The target was a damage-control phosphatase ARMT1-like metal-binding domain-containing protein from Erysipelotrichales, possibly just one domain of it: MSINASYHRRQIAAVLYLCDNCGEIVLDKLLILQLQKHFPHLQITVMVRGGEVLNDATMRDVRQIHLDEVCPCTSSQVPLAGCDLRHIGEDARALLASSDMIIAKGQANFESLYGCGLPIYYLLLCKCDYFCEQFRMHHLKGIFAYEKTLEISSAK

The starting design was a three-helix minibinder of 67 residues: MDILELLKGKEGKKINKLFKIEEEGSEKYIKKIDKKAKEEGKSYSEVRRDSWKEQEEYAKELFKKAK

This is the structural model for those sequences.
């Protein structure tokens, strides 16, 4: 028996899933269940907003749909859209910094995190050619962009 | 860890397919919530919370077809 056979799989551990709009969170739950099924060694944690803001998901939504029975769930600790590292709570910031992979939903998370250098995969609805052209995302057409390969074409 | 190796080949195609299903389903359901909120004079979040079981059944059907 090769002792190295399981070696590669153990190195894919902590995934942080940053939610956005509360209209998405039930589908987020089902997606997470599928990810767990197909990639059983991922340790997925959900992060929602720390309080009511816009139409974004909070822990109230998490508990209502029983998402906390699927995986660990926590919040950004602040009632702000996006996930700006300068403004979120200390525990939330530490969790982002220590995650092996971050899945970030929606434009607010993208705008607040892009350029931060963390291992973030942005899932955006690429509805507008202008937006996709701006960020060289036409080949990622409605799926995601990776923070570490994302080109930034202008000063923000 | 090399996340890009995970996204290569068949595993990457499977992940992308799952993400596409979630994205398209969410877009459609957000529009449904917006419409219903206007019609009933309720907030977006209120409508979403009232309809989550319907959304869950919808989501299950979407991902069932993702084989």
């Amino acid at each position: 028996m090769s002792i190295n056979a399981s070696y590669h799989r153990r190195q894919i551990a902590a995934v942080l899933y940053l939610c956005d709009n509360c209209g998405e969170i039930v589908l987020d739950k089902l997606l997470i269940l599928q990810l767990q099924k197909h990639f059983p060694h991922l340790q997925i944690t959900v992060m929602v907003r720390g309080g009511e803001v816009l139409n974004d998901a909070t822990m109230r939504d998490v508990r209502q749909i029983h998402l906390d029975e699927v995986c660990p769930c926590t919040s950004s600790q602040v009632p702000l859209a996006g996930c700006d590292l300068r403004h979120i709570g200390e525990d939330a910031r530490a969790l982002l910094a220590s995650s092996d992979m971050i899945i970030a939903k929606g434009q607010a998370n993208f705008e607040s995190l892009y350029g931060c250098g963390l291992p973030i995969y942005y899932l955006l609805l690429c509805k507008c050619d202008y937006f996709c052209e701006q960020f060289r995302m036409h080949h990622l057409k409605g799926i995601f962009a990776y923070e570490k390969t994302l080109e930034i074409s202008s000063a923000k | 860890m090399d996340i890009l190796e995970l996204l290569k080949g068949k595993e990457g195609k499977k992940i992308n397919k799952l993400f596409k299903i979630e994205e398209e389903g969410s877009e459609k359901y957000i529009k449904k919530i917006d419409k219903k909120a206007k019609e009933e004079g309720k907030s977006y979040s209120e409508v979403r919370r009232d309809s989550w079981k319907e959304q869950e059944e919808y989501a299950k059907e979407l991902f069932k077809k993702a084989k």

The site combined hydrophobic and polar surfaces. Binder helix 1 lay against target M101, Y121 and F144. Helix 2 ran from target F39 past L31 and L123 to a charged cluster of E24, D28 and K105. Helix 3 covered target C22, G23, V26 and L30, reaching out to R60, D61 and Q64. All the structures and binding outcomes here came from computation, and none was measured. Each design added binder mutations to the running best, which was replaced only when predicted binding improved.

We began with L7F, E22N, R48Q and Q55A. L7 had rested on target Y121 and F144, E22 and R48 had formed salt bridges with target K105 and D61, and Q55 had hydrogen-bonded to the target's G23 backbone. Predicted binding was unchanged. F7 moved to target F39, L42 and M101, while the other three kept some packing but lost their polar bonds. Those bonds may have been dispensable, or their loss offset.

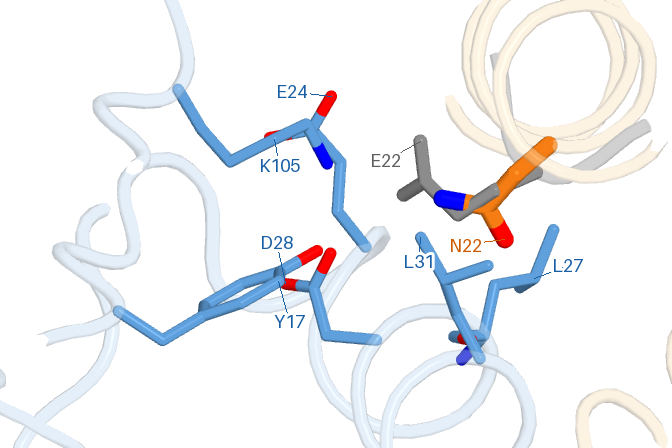
E22N beside target E24, D28 and K105, with the old side chain gray, the new one orange and the target blue. Dashes in these pictures mark polar contacts in a single prediction; the text goes by what most predictions agree on, which may be fewer bonds.

The next design carried L6T, F19Y, E27F and Q55L. F19 had nestled among target L31, L35, L123, I143 and F144, while L6, E27 and Q55 met target F39, L125 and G23, respectively. Together these mutations were expected to reduce affinity sharply. Y19 hydrogen-bonded to the target's L124 backbone but left most of its hydrophobic neighbors, and T6 lost target F39. A hydroxyl may suit that greasy patch poorly, though it was not tested alone.

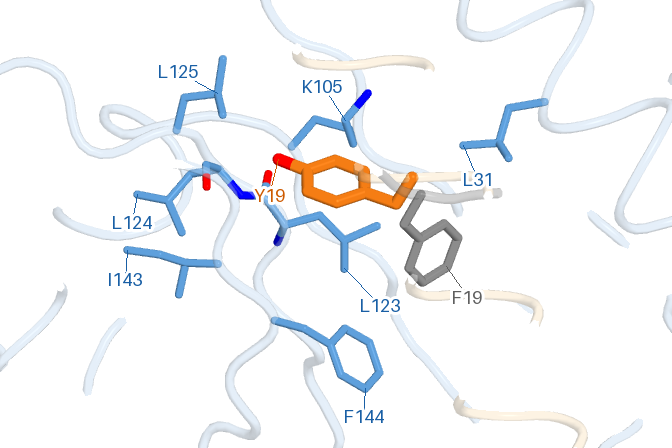
F19Y among target L31, L123, L124 and F144.

Then came L4D, I30M, R48K and K67R. I30 had covered target N21, G23 and E24, and R48 had bonded to target D61 and Q64; L4 and K67 made little or no contact. The set was predicted to be harmless. M30 and K48 preserved those interactions, probably because each kept similar chemistry.

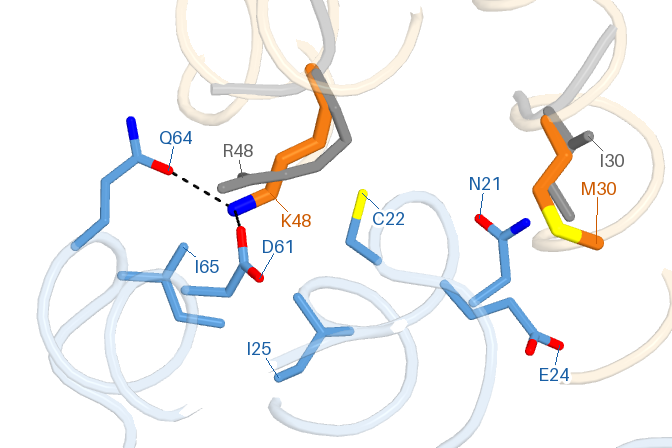
R48K and I30M near target N21, E24, D61 and Q64.

Another design combined E22D, E23D, R48E and K60R. E22 had paired with target K105, E23 with the target's L125 backbone and R48 with target D61, while K60 only grazed the surface. Predicted binding was greatly reduced. The binder shifted, and all three pairings disappeared. The shorter aspartates plausibly lacked the reach, and E48 brought negative charge toward target D61.

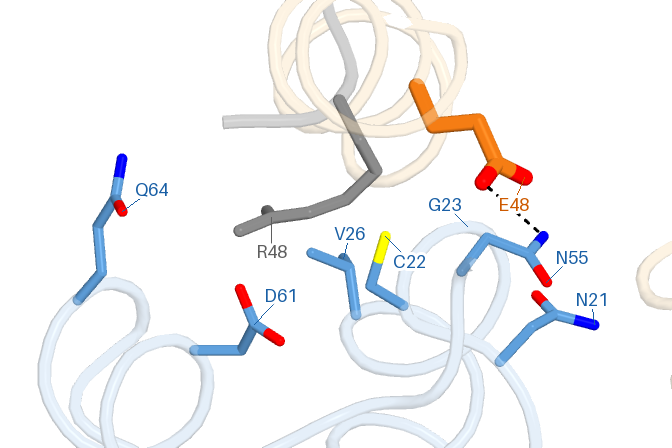
R48E with target C22, G23, N55 and D61.

I3K, S26W, Y44L and W52Q followed. I3 had touched target M101, and S26 target E24. Y44 had hydrogen-bonded to target N21, and W52 had lain across target V26, Q64, I65 and H66. The combination was predicted to be harmful. In a shifted pose, L44 scarcely reached the target, Q52 bonded to target D61 and Q64, and W26 met target G23 and L27. The new contacts apparently could not replace the lost aromatic packing.

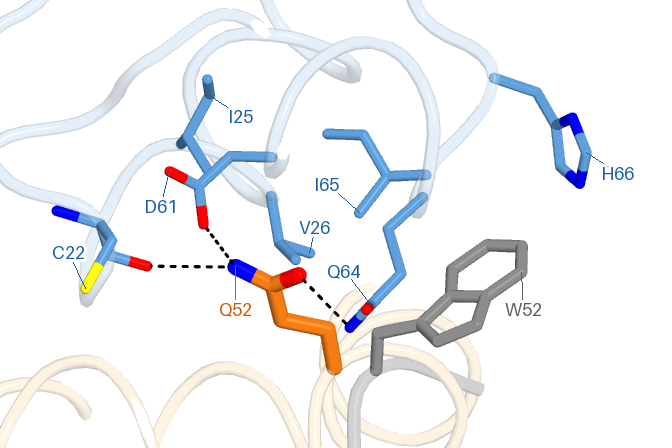
W52Q facing target V26, D61, Q64 and I65.

Next were two neighbors, E22N and E23M. E22 had paired with target K105 while sitting near the acidic E24 and D28, and E23 had contacted target L124 and L125. Predicted binding improved, and this design became the running best. N22 hydrogen-bonded to target D28, K105 and the L27 backbone, while M23 settled against target L123, L124, G142 and I143. Relief of charge repulsion and added hydrophobic packing were both plausible reasons, although E22N had brought no gain in its earlier combination.

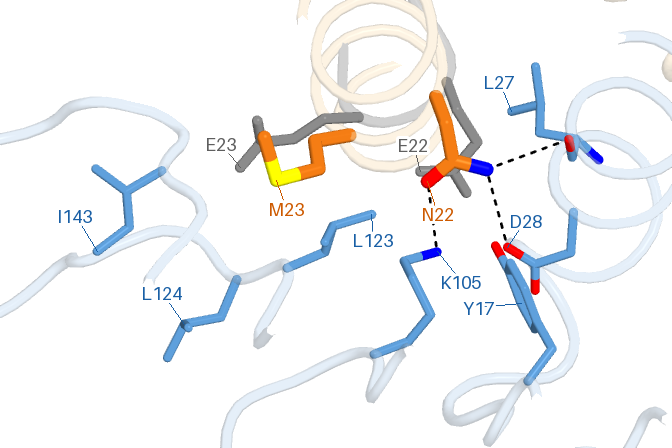
E22N and E23M with target D28, K105, L123 and I143.

Onto that background went L4F and I30T. L4 had touched target Y146, and I30 target N21, G23 and E24. Affinity was expected to stay about the same. F4 kept its partner, and T30 retained only target G23, which binder I33 now also reached. Neither position seemed demanding.

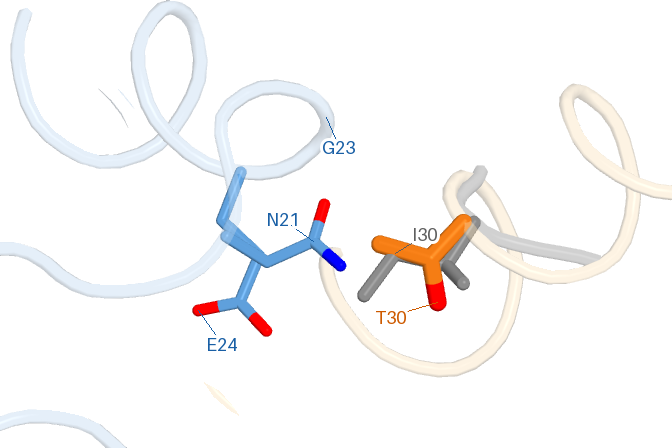
I30T beside target N21, G23 and E24.

N16R and N22M replaced two asparagines, one lying against target F144 and the other bonded to target L27, D28 and K105. This pair was predicted to be very harmful. R16 made no lasting contact, and M22 packed against target L27, L31 and K105 without hydrogen bonds. Leaving the target's charges without a polar partner may have been costly, but R16 could have shared the blame.

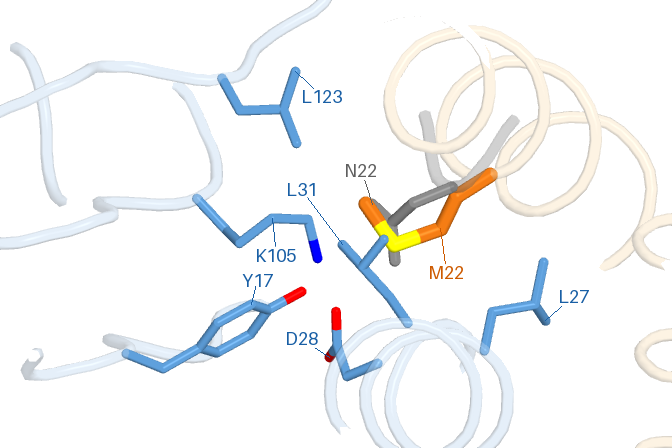
N22M among target L27, D28, L31 and K105.

With E11I and E27I, we came to glutamates that had leaned on target F39 and L125, respectively. Predicted binding held steady. Each isoleucine kept the same partner, suggesting that extra hydrophobicity at these spots offered little.

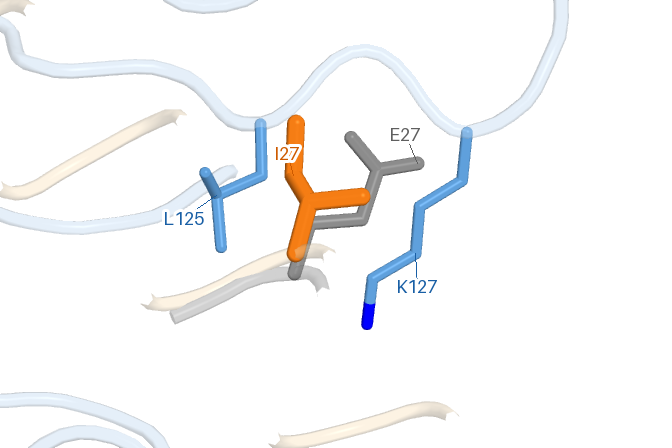
E27I near target L125 and K127.

The following design made Y29T, Q55R, E56A and L62M. Q55 had bonded to the target's G23 backbone and E56 to target K29, both also touching target V26; Y29 and L62 were peripheral. Predicted binding was strongly reduced. T29 reached target G23, but R55 and A56 barely met the surface. Since the Q55 bond had been lost before without a net penalty, the missing salt bridge or the bulky, charged arginine seemed likelier causes.

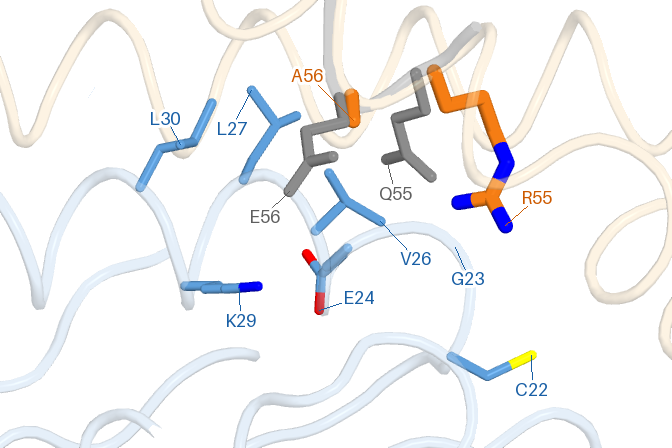
Q55R and E56A with target G23, V26 and K29.

D2T, K14L, N22E and R48F came together. D2 and K14 had made little or no contact, N22 had bonded to target D28 and K105, and R48 to target D61 and Q64. Overall they were predicted to be harmless. E22 regained its salt bridge and its acidic neighbors, L14 met target H38, and F48 spread over target C22, I25, V26 and I65. Gains may have balanced losses, or asparagine at binder position 22 was simply not essential.

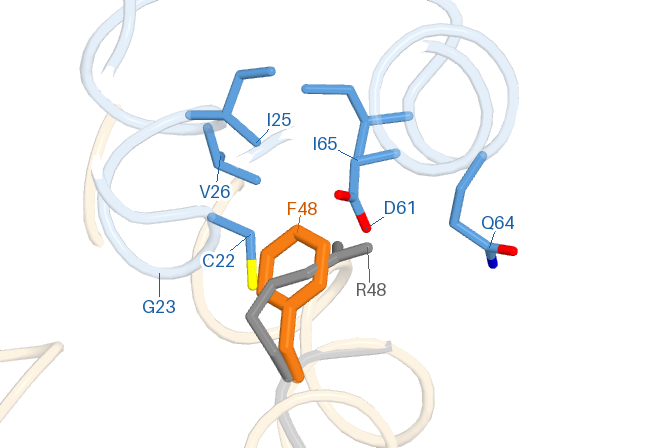
R48F against target C22, I25, V26 and I65.

We then turned to M1E, R49D, E56T and A59I. R49 had formed salt bridges with target E52 and D61 and contacted target Q64. E56 had paired with target K29, A59 had faced target L27 and L30, and M1 was marginal. These mutations were expected to reduce affinity. D49 paired with target R60 but sat near the like-charged D61, and T56 lost its salt bridge. Those changes probably outweighed the contact I59 added with target V26.

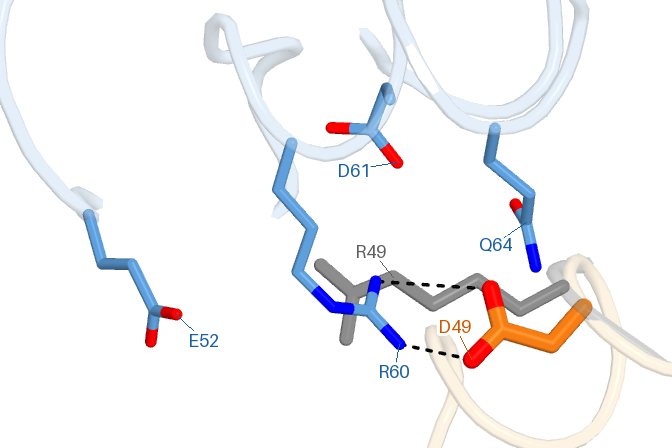
R49D among target E52, R60, D61 and Q64.

In the design with E11F and M23V, the old glutamate had touched target F39, and the methionine target L123, L124, G142 and I143. Predicted binding was essentially unchanged. F11 stayed on target F39, and V23 met target L123 and L125. A smaller hydrophobic residue appeared adequate, perhaps helped by a new salt bridge from binder E27 to target K127.

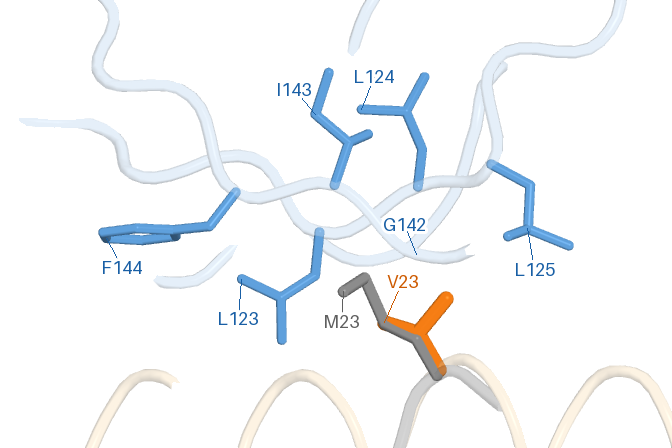
M23V beside target L123, L125 and I143.

Next came D2T, I3E, K14L and R48Q. D2 had no stable partner, I3 had rested on target M101, K14 had brushed target H38, and R48 had bonded to target D61 and Q64. The set was expected to enhance affinity, and it became the running best. L14 packed against target H38 and F39, whereas T2 stayed free, E3 hardly touched the target and Q48 kept only target C22. The leucine's packing was a possible reason, but every mutation except I3E had already appeared in a design that gained nothing, so the contacts did not settle the cause.

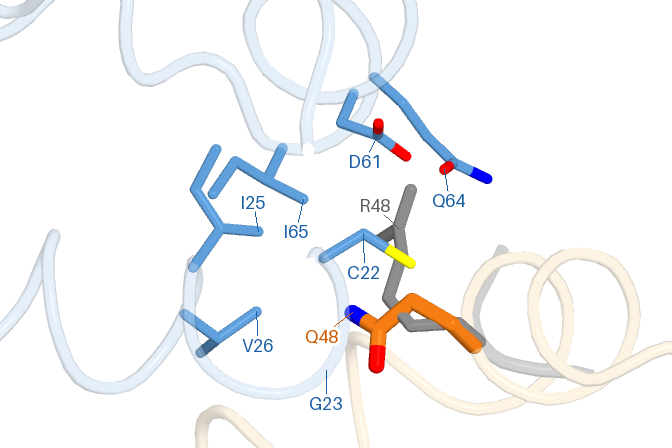
R48Q with target C22, D61 and Q64.

M1K and F63Q were then made on this design. M1 had no steady contact, while F63 had lain against target L30, L31 and Q34. The pair was predicted to be harmful. K1 remained free, and Q63 lost target L31, which suggested that this leucine-rich surface preferred a large hydrophobic partner.

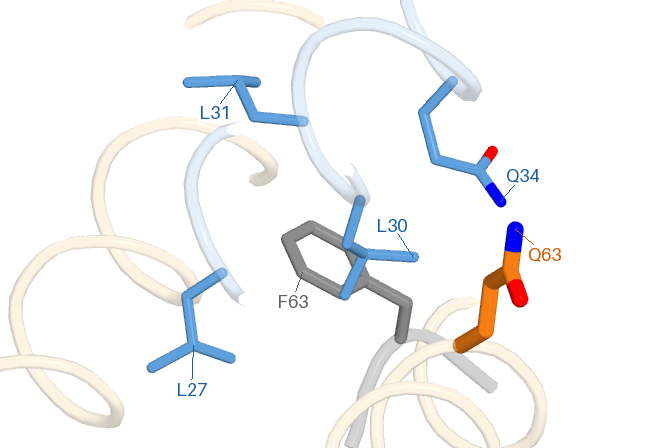
F63Q facing target L30, L31 and Q34.

I33F and E56W introduced aromatic rings where I33 had touched target G23 and E56 had met target V26 and K29. Predicted binding was reduced. F33 kept its contact, and W56 covered target V26, K29, L30 and L33. Broader packing apparently did not make up for the salt bridge, consistent with the other designs that replaced E56.

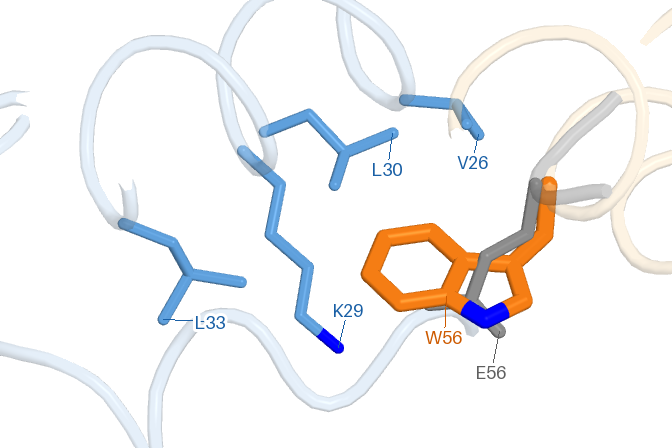
E56W across target V26, K29, L30 and L33.

Another design brought N16L, K20E, Q48K and R49E. K20 and, more faintly, N16 had touched target F144; Q48 had met target C22, and R49 target R60 and Q64. The mutations were expected to reduce affinity. L16 packed against target F144 as E20 left it, and K48 and E49 formed salt bridges with target D61 and R60. Binder Y44 also lost some packing, but the contacts gave no clear explanation.

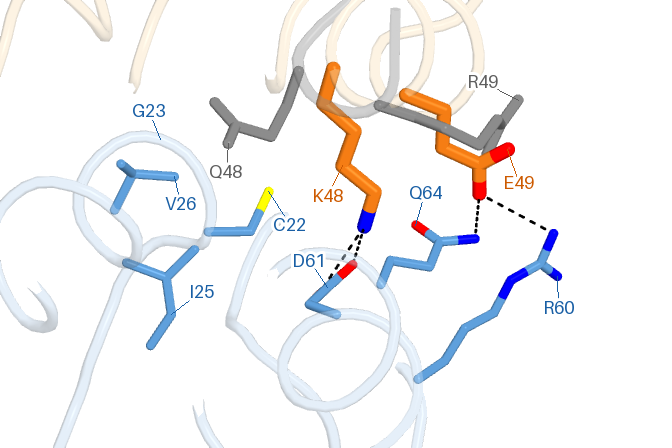
R49E and Q48K near target R60, D61 and Q64.

S26H and Y44N changed a serine beside target E24 and a tyrosine that had covered target N21, C22, G23 and N55. Together they were predicted to be harmful. H26 added target L125, but N44 had no stable contact. As with the earlier leucine at binder position 44, losing the tyrosine's ring and hydrogen bond was a likely cause, though both designs also altered S26.

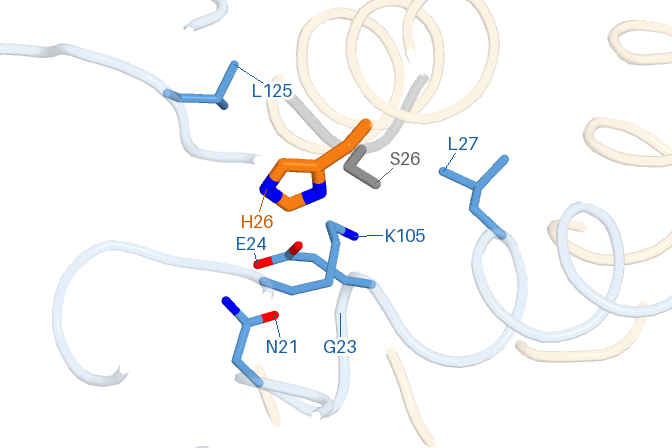
S26H with target E24, K105 and L125.

The best design overall carried D2T, I3E, K14L, E22N, E23M and R48Q, with improved predicted binding over the start and a confidently modelled interface: MTELELLKGKEGKLINKLFKINMEGSEKYIKKIDKKAKEEGKSYSEVQRDSWKEQEEYAKELFKKAK

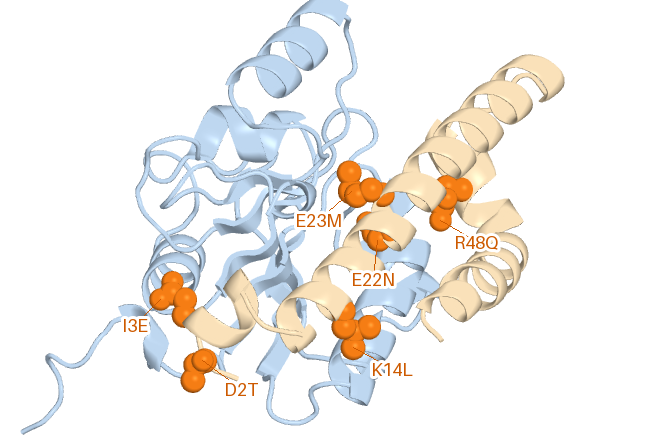
The final complex, with the target pale blue, the binder pale orange and side chains that differ from the start as orange spheres.

So what did this target want? Mutations always came in groups, so the lessons for single positions remained inferences. On binder helix 2, the predictions favored phenylalanine at 19 against target L31, L123 and F144, and methionine or valine at 23 beside target L123. At binder position 22 they favored a polar residue able to reach target K105, either asparagine or glutamate. Leucine at 14 fitted against target H38 and F39.

On binder helix 3, the predictions favored keeping the aromatic Y44, W52 and F63, along with R49 near target Q64 and E56 opposite target K29. Binder positions 11 and 30 were permissive, and 48 accepted arginine, lysine, glutamine or phenylalanine. They disfavored designs with tyrosine at 19, methionine at 22, aspartates at 22 and 23, an acid at 48 or 49, smaller replacements for the helix 3 aromatics, or no glutamate at 56 to pair with target K29.